The site on Photobacterium lysyl-tRNA synthetase poses a problem of mixed chemistry. Aromatic and aliphatic side chains lie among charged ones, so a binder must cover nonpolar surface without leaving buried charges unpaired.

Target sequence: MKLSQLKHWLKSSEGQIPKCVLTSYAGQSDYLMEIEYKHQLAPLKNEQDEMLYFQSIEQVKSLLRPLGITSVVLRIIDPYDEFSPDGQLSTCREDMIISL

Starting nanobody (VHH) sequence: EVQLVESGGGLVQPGGSLRLSCAASGRTDGILVVGWFRQAPGQEREFVALIIWFVGKTDYSDSAKGRFTISRDNAKNTVYLQMNSLKPEDTGVYFCAAIVSGLRPSTYWGQGTQVTVSS

A model of the two together, with the target as the first chain:
Amino acid sequence: MKLSQLKHWLKSSEGQIPKCVLTSYAGQSDYLMEIEYKHQLAPLKNEQDEMLYFQSIEQVKSLLRPLGITSVVLRIIDPYDEFSPDGQLSTCREDMIISL
Amino acid sequence: EVQLVESGGGLVQPGGSLRLSCAASGRTDGILVVGWFRQAPGQEREFVALIIWFVGKTDYSDSAKGRFTISRDNAKNTVYLQMNSLKPEDTGVYFCAAIVSGLRPSTYWGQGTQVTVSS
Repeated sequence: MKLSQLKHWLKSSEGQIPKCVLTSYAGQSDYLMEIEYKHQLAPLKNEQDEMLYFQSIEQVKSLLRPLGITSVVLRIIDPYDEFSPDGQLSTCREDMIISL
Repeated sequence: EVQLVESGGGLVQPGGSLRLSCAASGRTDGILVVGWFRQAPGQEREFVALIIWFVGKTDYSDSAKGRFTISRDNAKNTVYLQMNSLKPEDTGVYFCAAIVSGLRPSTYWGQGTQVTVSS
């Protein structure tokens, strides 16, 4: 989803705020934002269809507060725990809600 | 869904090089991490290298550091493992794996490609 599409959707959705998921990695300070759209997560992209990422929660706040988004789900991925050698997936990842 | 197909394995002499490829298809926009793992007969699958998709940051096992390089080509949705200075102990089946985003993140594995380092 492009940022311009998100902005347009928020204007037309009349106060409905989409679920925003902010994904980072254990020990990292880089964040990927995804927006729930049509029952799926779609990554946020620029107008060149390139993935947007953020280097801090403050950058995320600066983007989302003016759009009326006041909370996000933070998801931390540990790549070593997610790669199960027996093919079973770890489904237990605590999602946290962060106030913006 | 993401499908992963490894290629580039083979027989190589000690001190030689191989380049493995992991071609991703399907919902590739959701790829968060790609890793390479290997398994020798009778042993557990061990970590070799990973790349964090959106920032390009890499990490390596101790045995891979300085000899192996993980990289990606966004245009081809392909991850590579360049393996240099190969040793007999590098012999095994090499798997790529991806963590893919979703309402619930999922891990996908390739079928593996055999690497044999022998004189």

All structures and effects on binding are computed judgments of a modelled interface, not measurements. Numbering is sequential along each chain rather than by an antibody scheme.

In the starting model, the binder's CDR2 lies against target Y25, L32 and Y53, its CDR3 reaches target E34, L41 and R75, and its framework covers target Y80 and F83. Each round modifies the reference, the best design so far, and is compared with it.

## Round 1: positions 54 and 104

F54→R with R104→H is predicted to impair binding. Binder F54 rests against target Y25, D30, Y31, L32 and Y53, while binder R104 only grazes target T91. The variant cannot be placed reliably. Putting a charge into a largely nonpolar patch is a plausible cause, although the replacements are not separated.

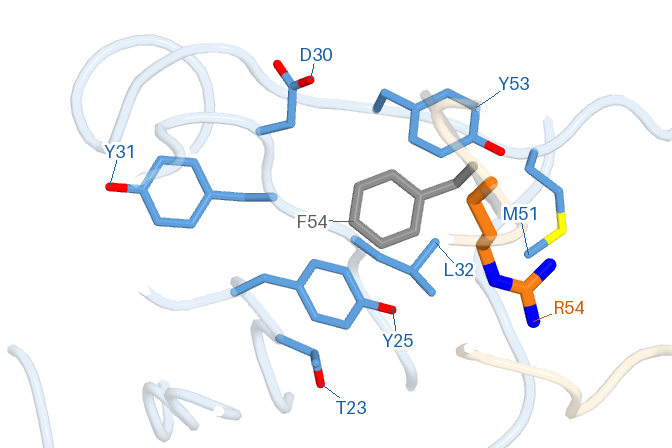
Binder F54→R near target Y25, L32 and Y53, with the old side chain gray, the new one orange and target residues blue. Each close-up shows one of several predicted models, with close polar atoms joined by dashes; the discussion ignores those that don't recur across predictions.

## Round 2: positions 55 and 105

With V55→S and P105→G, predicted binding is reduced. In the reference, binder V55 touches target D30 and binder P105 lies against target R75. No dependable model of the new contacts emerges, but glycine may cost both packing and loop rigidity.

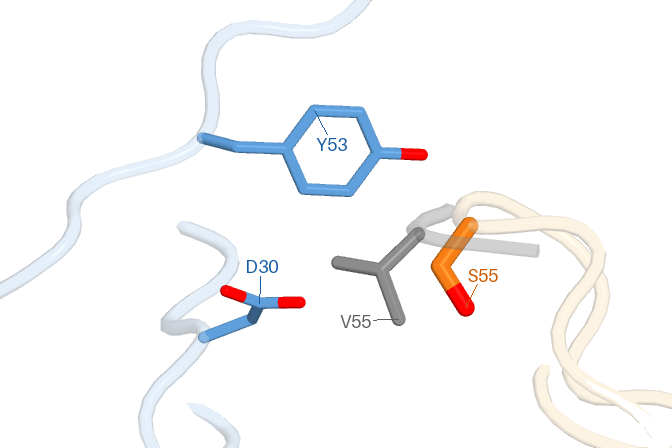
Binder V55→S beside target D30 and Y53.

## Round 3: position 99

I99→L is predicted to be harmless, and the reference stands. Leucine keeps the contact with target E82 and exchanges target F83 for I77, while binder V33 and L50 lose some packing. The site appears to accommodate either isomer.

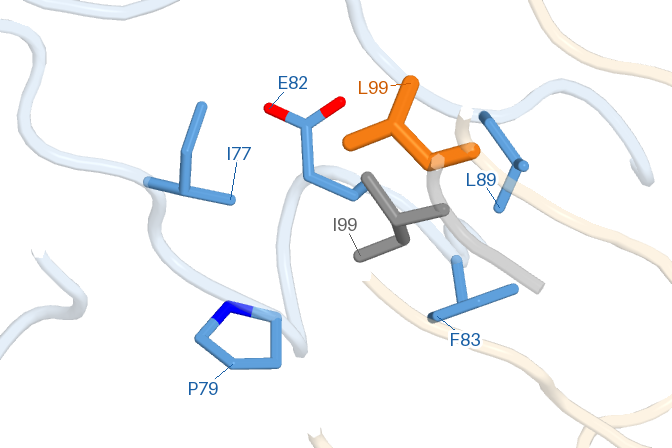
Binder I99→L among target I77, E82 and F83.

## Round 4: positions 97 and 103

A97→T with L103→G is predicted to destabilize the complex. Binder A97 originally meets target F83, and binder L103 covers target E36 and L41 while its backbone hydrogen-bonds to target R75. The variant's placement is uncertain. Either lost leucine packing or crowding by threonine could be responsible.

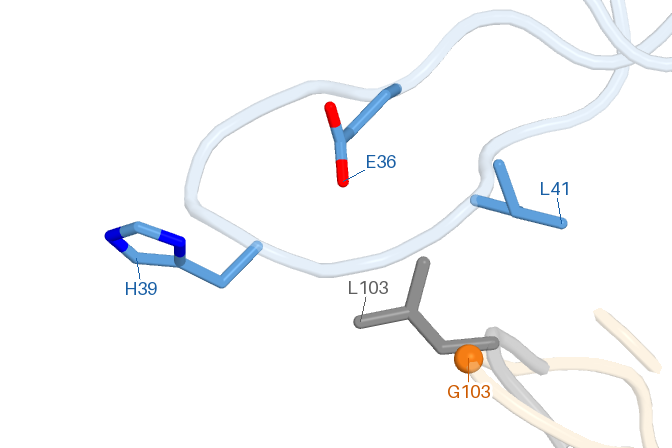
Binder L103→G near target E36, H39 and L41.

## Round 5: position 32

Predicted affinity increases with L32→R in CDR1, and the variant becomes the reference. The leucine contacts target Y25 through packing and a backbone hydrogen bond. Arginine instead lies along target L32 and forms a salt bridge with target E34. This pairing probably outweighs the lost hydrogen bond from binder R27 to the target L41 backbone.

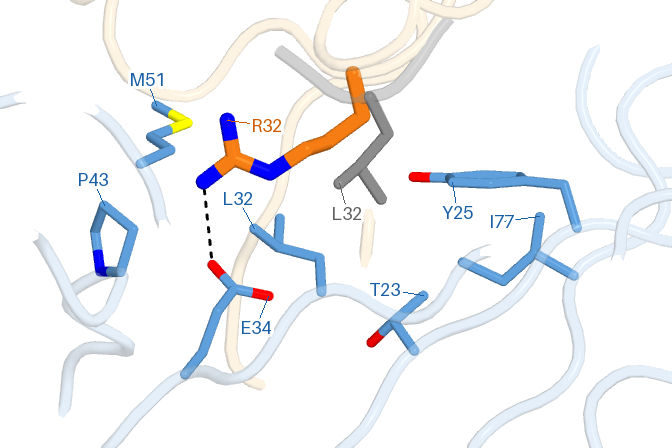
Binder L32→R with target Y25, L32 and E34.

## Round 6: positions 55 and 107

V55→S with T107→S is predicted to be helpful, and both are carried forward. Binder S55 retains target Y53 but releases target D30, which binder K57 now contacts. Binder S107 keeps the hydrogen bond to the target E82 backbone and gives up target F83. Small polar side chains seem sufficient here, though the contacts do not clearly explain the gain.

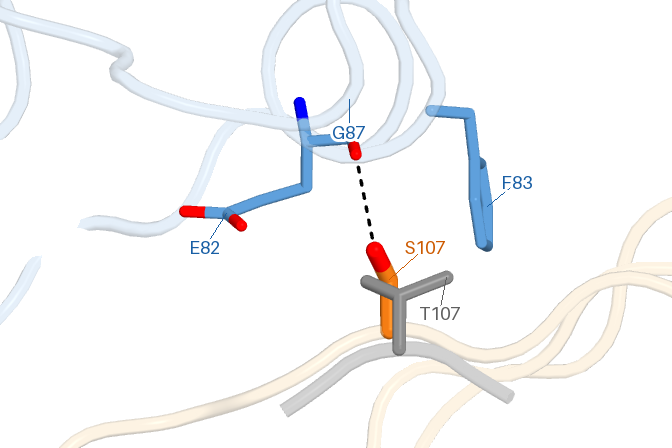
Binder T107→S near target E82, F83 and G87.

## Round 7: positions 50 and 54

L50→P with F54→P is predicted to be harmful. Binder position 50 still meets target P79 and Y80. Binder P54 packs against and hydrogen-bonds to target Y53, but loses the phenyl ring's contacts with target Y25 and L32. Reduced coverage, or backbone strain from the prolines, may account for the result.

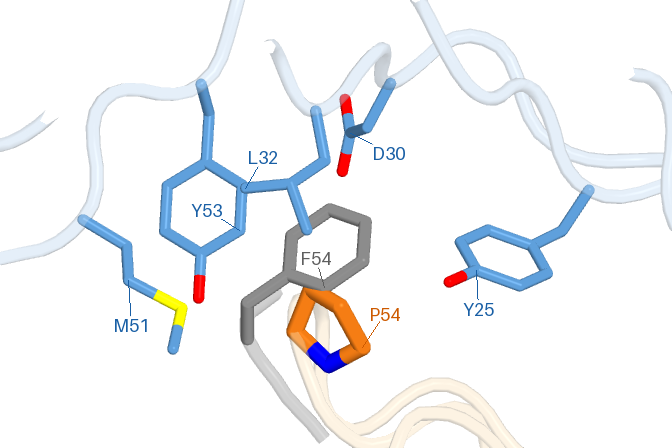
Binder F54→P against target Y25, L32 and Y53.

## Round 8: position 54

With F54→K alone, predicted affinity decreases sharply. The reference ring sits against target Y25, L32 and Y53, whereas the lysine variant has no reliable binding geometry. This isolates position 54 and suggests that a flexible cation substitutes poorly for a flat nonpolar surface.

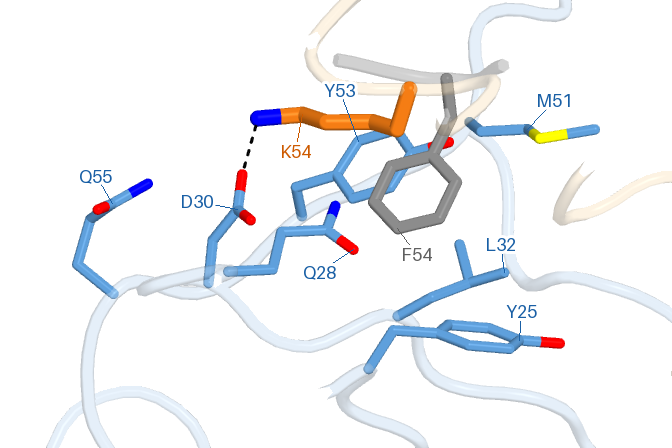
Binder F54→K near target Y25, D30, L32 and Y53.

## Round 9: positions 35 and 104

G35→R with R104→P leaves predicted binding unchanged, and the pair is not adopted. Binder G35 only brushes target F83, while arginine hydrogen-bonds to the backbone of target P79 and D81. Binder P104 just reaches target R75. Packing lost at binder V33, I99 and L103 may offset the new bonds.

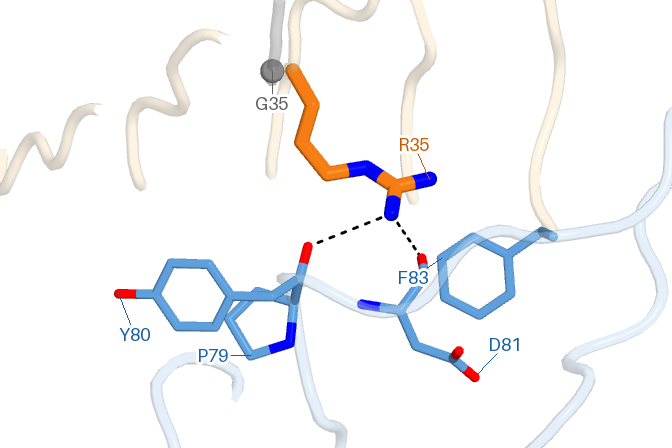
Binder G35→R beside target P79, D81 and F83.

## Round 10: positions 33 and 102

V33→H with G102→A is predicted to impair binding severely. Binder V33 fits against target Y25 and P79, and the binder G102 backbone hydrogen-bonds to target R75. The variant gives no trustworthy complex. Histidine may be too bulky, or alanine may disfavor a conformation open to glycine.

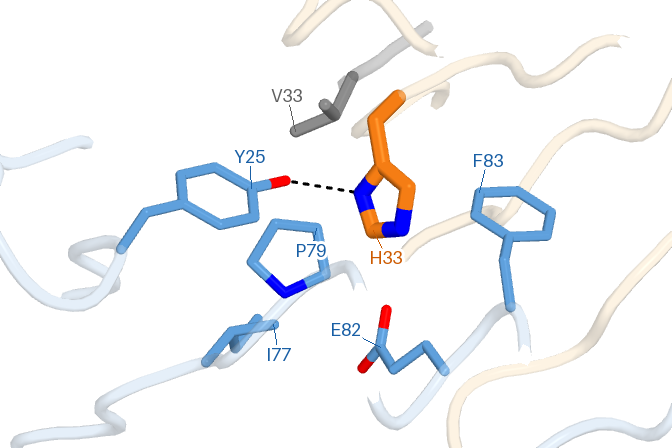
Binder V33→H among target Y25, P79 and F83.

## Round 11: positions 103 and 105

After L103→Y and P105→T, predicted binding is greatly reduced. Tyrosine keeps target E36 but loses the leucine's packing with target H39 and L41, along with the backbone hydrogen bond to target R75. Threonine retains target I77 but not R75. Together they appear to loosen the hold of CDR3.

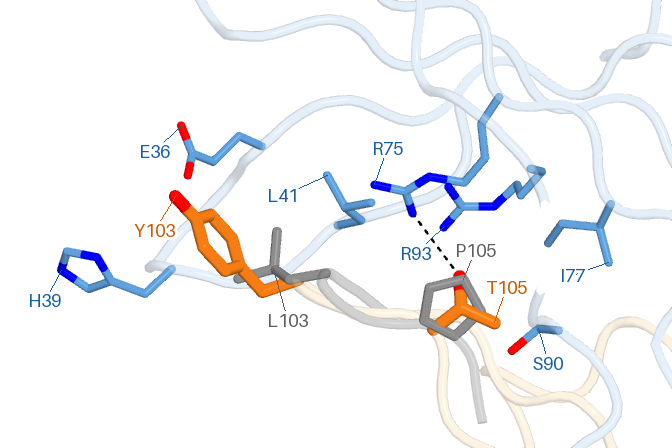
Binder L103→Y and P105→T near target E36, L41, R75 and I77.

## Round 12: position 35

G35→R alone is predicted to destabilize the complex. Arginine adds a hydrogen bond to the target D81 backbone, but binder S55 and K57 lose contact with target Y53 and D30, respectively. Other contacts form, so the cause of the net loss is unclear.

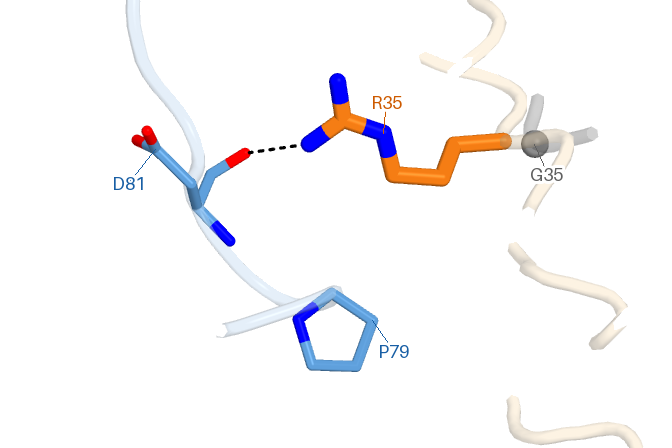
Binder G35→R with target P79 and D81.

## Round 13: positions 30 and 59

G30→S with D59→L is predicted to improve binding, and both enter the reference. Binder position 30 makes no consistent contact in either form. Binder L59 trades the aspartate's hydrogen bond to target Y80 for glancing contact with target A26 and Q28. Binder I52 gains packing with target Y25, and binder F54 with target D30. CDR2 may sit better, but neither replacement can be credited alone.

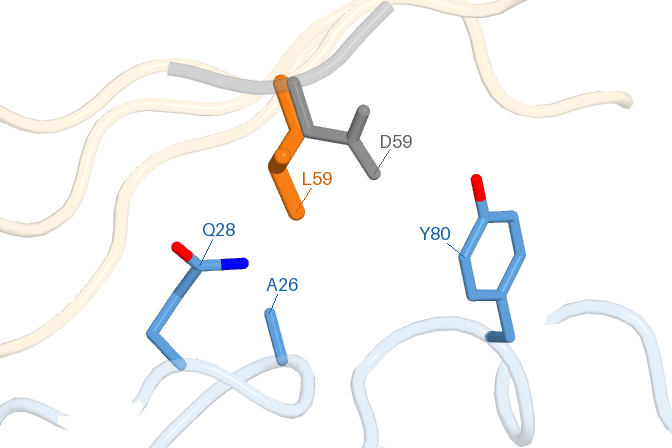
Binder D59→L near target A26, Q28 and Y80.

## Round 14: positions 99 and 103

I99→T with L103→F is predicted to be very harmful. Threonine leaves target P79 for E82 and F83, hydrogen-bonding to the glutamate. Phenylalanine keeps target Q40 and L41 but loses target E36, H39 and the backbone bond to target R75. The binder shifts, and new salt bridges to target K45 and E82 apparently fail to compensate.

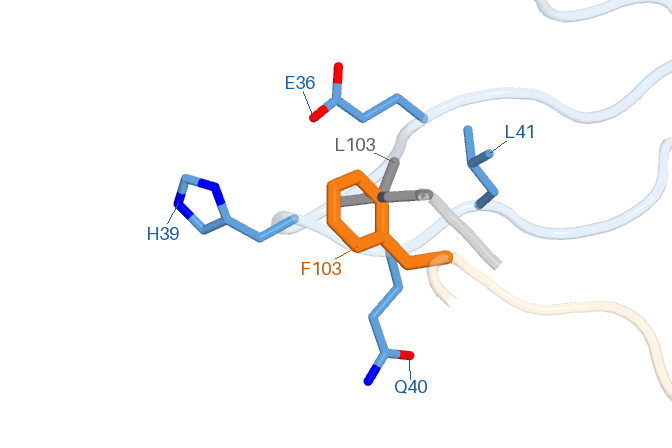
Binder L103→F beside target E36, H39, Q40 and L41.

## Round 15: position 35

On the current reference, G35→R leaves predicted binding unchanged and is not kept. Arginine again bonds to the target D81 backbone, where glycine has no lasting contact. Losses elsewhere, including binder F37 against target F83, may cancel the benefit.

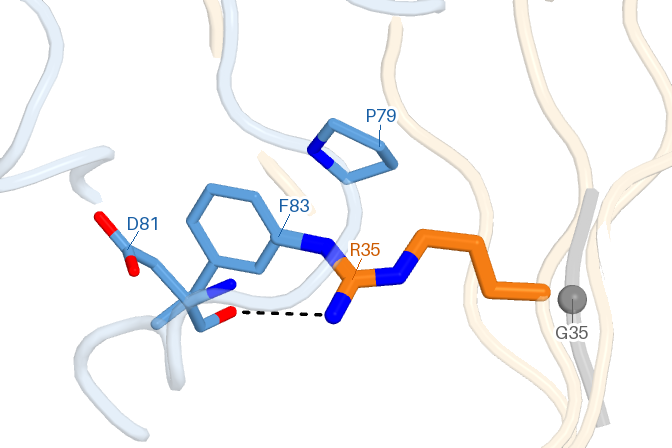
Binder G35→R near target P79, D81 and F83.

## Round 16: positions 54 and 59

Predicted affinity decreases steeply with F54→G and L59→I. Glycine offers only a backbone hydrogen bond to target Y53 in place of ring packing against target Y25, D30, L32 and Y53. Binder position 59 remains peripheral, so the missing ring is the likelier cause.

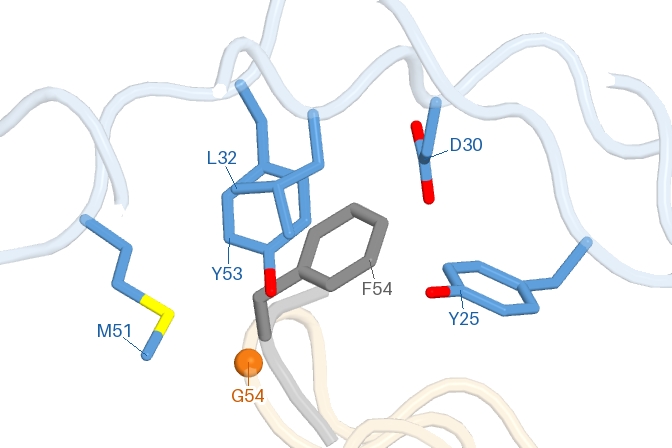
Binder F54→G with target Y25, D30, L32 and Y53.

## Round 17: position 105

P105→T alone is predicted to be harmless, and the reference keeps proline. Threonine holds target I77 and releases target R75, while binder I99 and S107 gain contacts. This points to L103→Y as the main liability in round 11, although the reference has since changed.

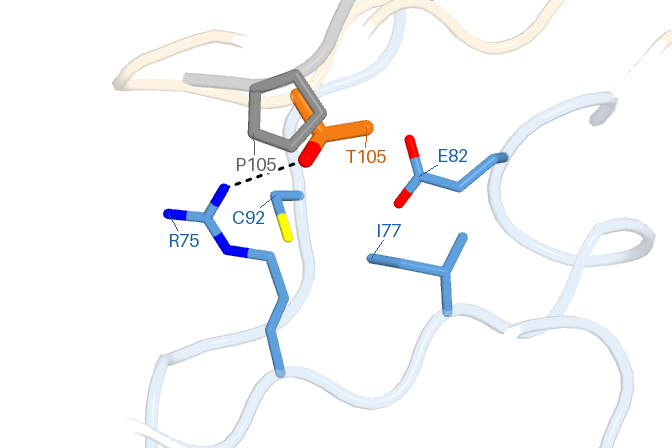
Binder P105→T near target R75, I77 and E82.

## Round 18: positions 53 and 104

With W53→F and R104→P, predicted binding is improved, and both are retained. Neither binder position touches the target consistently before or after, and binder L103 loses target H39 and its backbone bond to target R75. The contacts do not explain the gain; an effect on loop shape is possible.

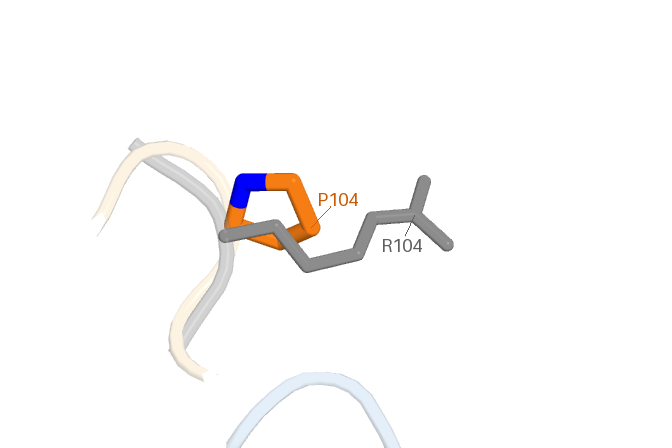
Binder R104→P, with no target residue near enough to be drawn.

## Round 19: position 105

P105→T, now following binder P104, leaves predicted binding unchanged and is not adopted. Proline lies against target R75, I77 and L89, whereas threonine keeps I77 and hydrogen-bonds to R75. That bond may balance the lost packing and a lost hydrogen bond from binder W109 to the target S84 backbone.

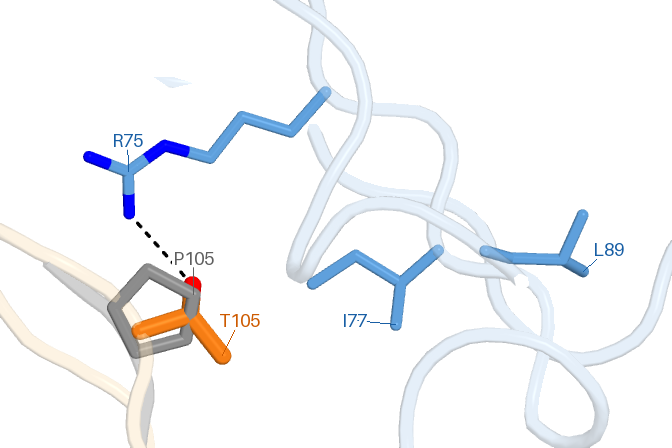
Binder P105→T beside target R75, I77 and L89.

## What the predictions favor

The best design is that of round 18, with predicted binding greatly improved over the start. It carries G30→S, L32→R, W53→F, V55→S, D59→L, R104→P and T107→S.

Final sequence: EVQLVESGGGLVQPGGSLRLSCAASGRTDSIRVVGWFRQAPGQEREFVALIIFFSGKTLYSDSAKGRFTISRDNAKNTVYLQMNSLKPEDTGVYFCAAIVSGLPPSSYWGQGTQVTVSS

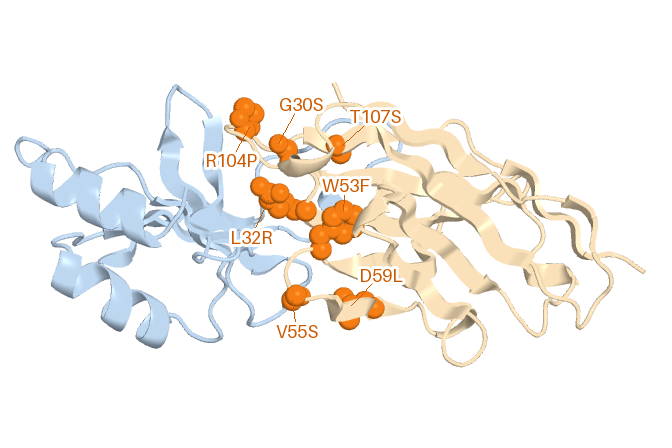
The final complex, with the target pale blue, the binder pale orange and side chains that differ from the start as orange spheres.

The predictions favor an aromatic ring at binder position 54, over target Y25, L32, M51 and Y53, and an arginine at binder position 32 that shares this patch and pairs with target E34. Single replacements support both. In CDR3 they favor glycine at 102, beside target R75, and leucine at 103, against target E36 and L41, although this evidence comes from paired replacements. Nonpolar binder residues F37, F47, L50 and I99 cover target P79, Y80 and F83.

Elsewhere on the binder, position 99 accepts isoleucine or leucine, and 105 accepts proline or threonine. Serines at 55 and 107 are favored as a pair, as are S30 with L59 and F53 with P104. The predictions argue against a cation, proline or glycine at 54, and less directly against glycine or an aromatic ring at 103 and added bulk at 33 and 102 together. Arginine at 35 brings no predicted gain despite its hydrogen bonding, which suggests that a new polar contact is not enough when existing packing is disturbed.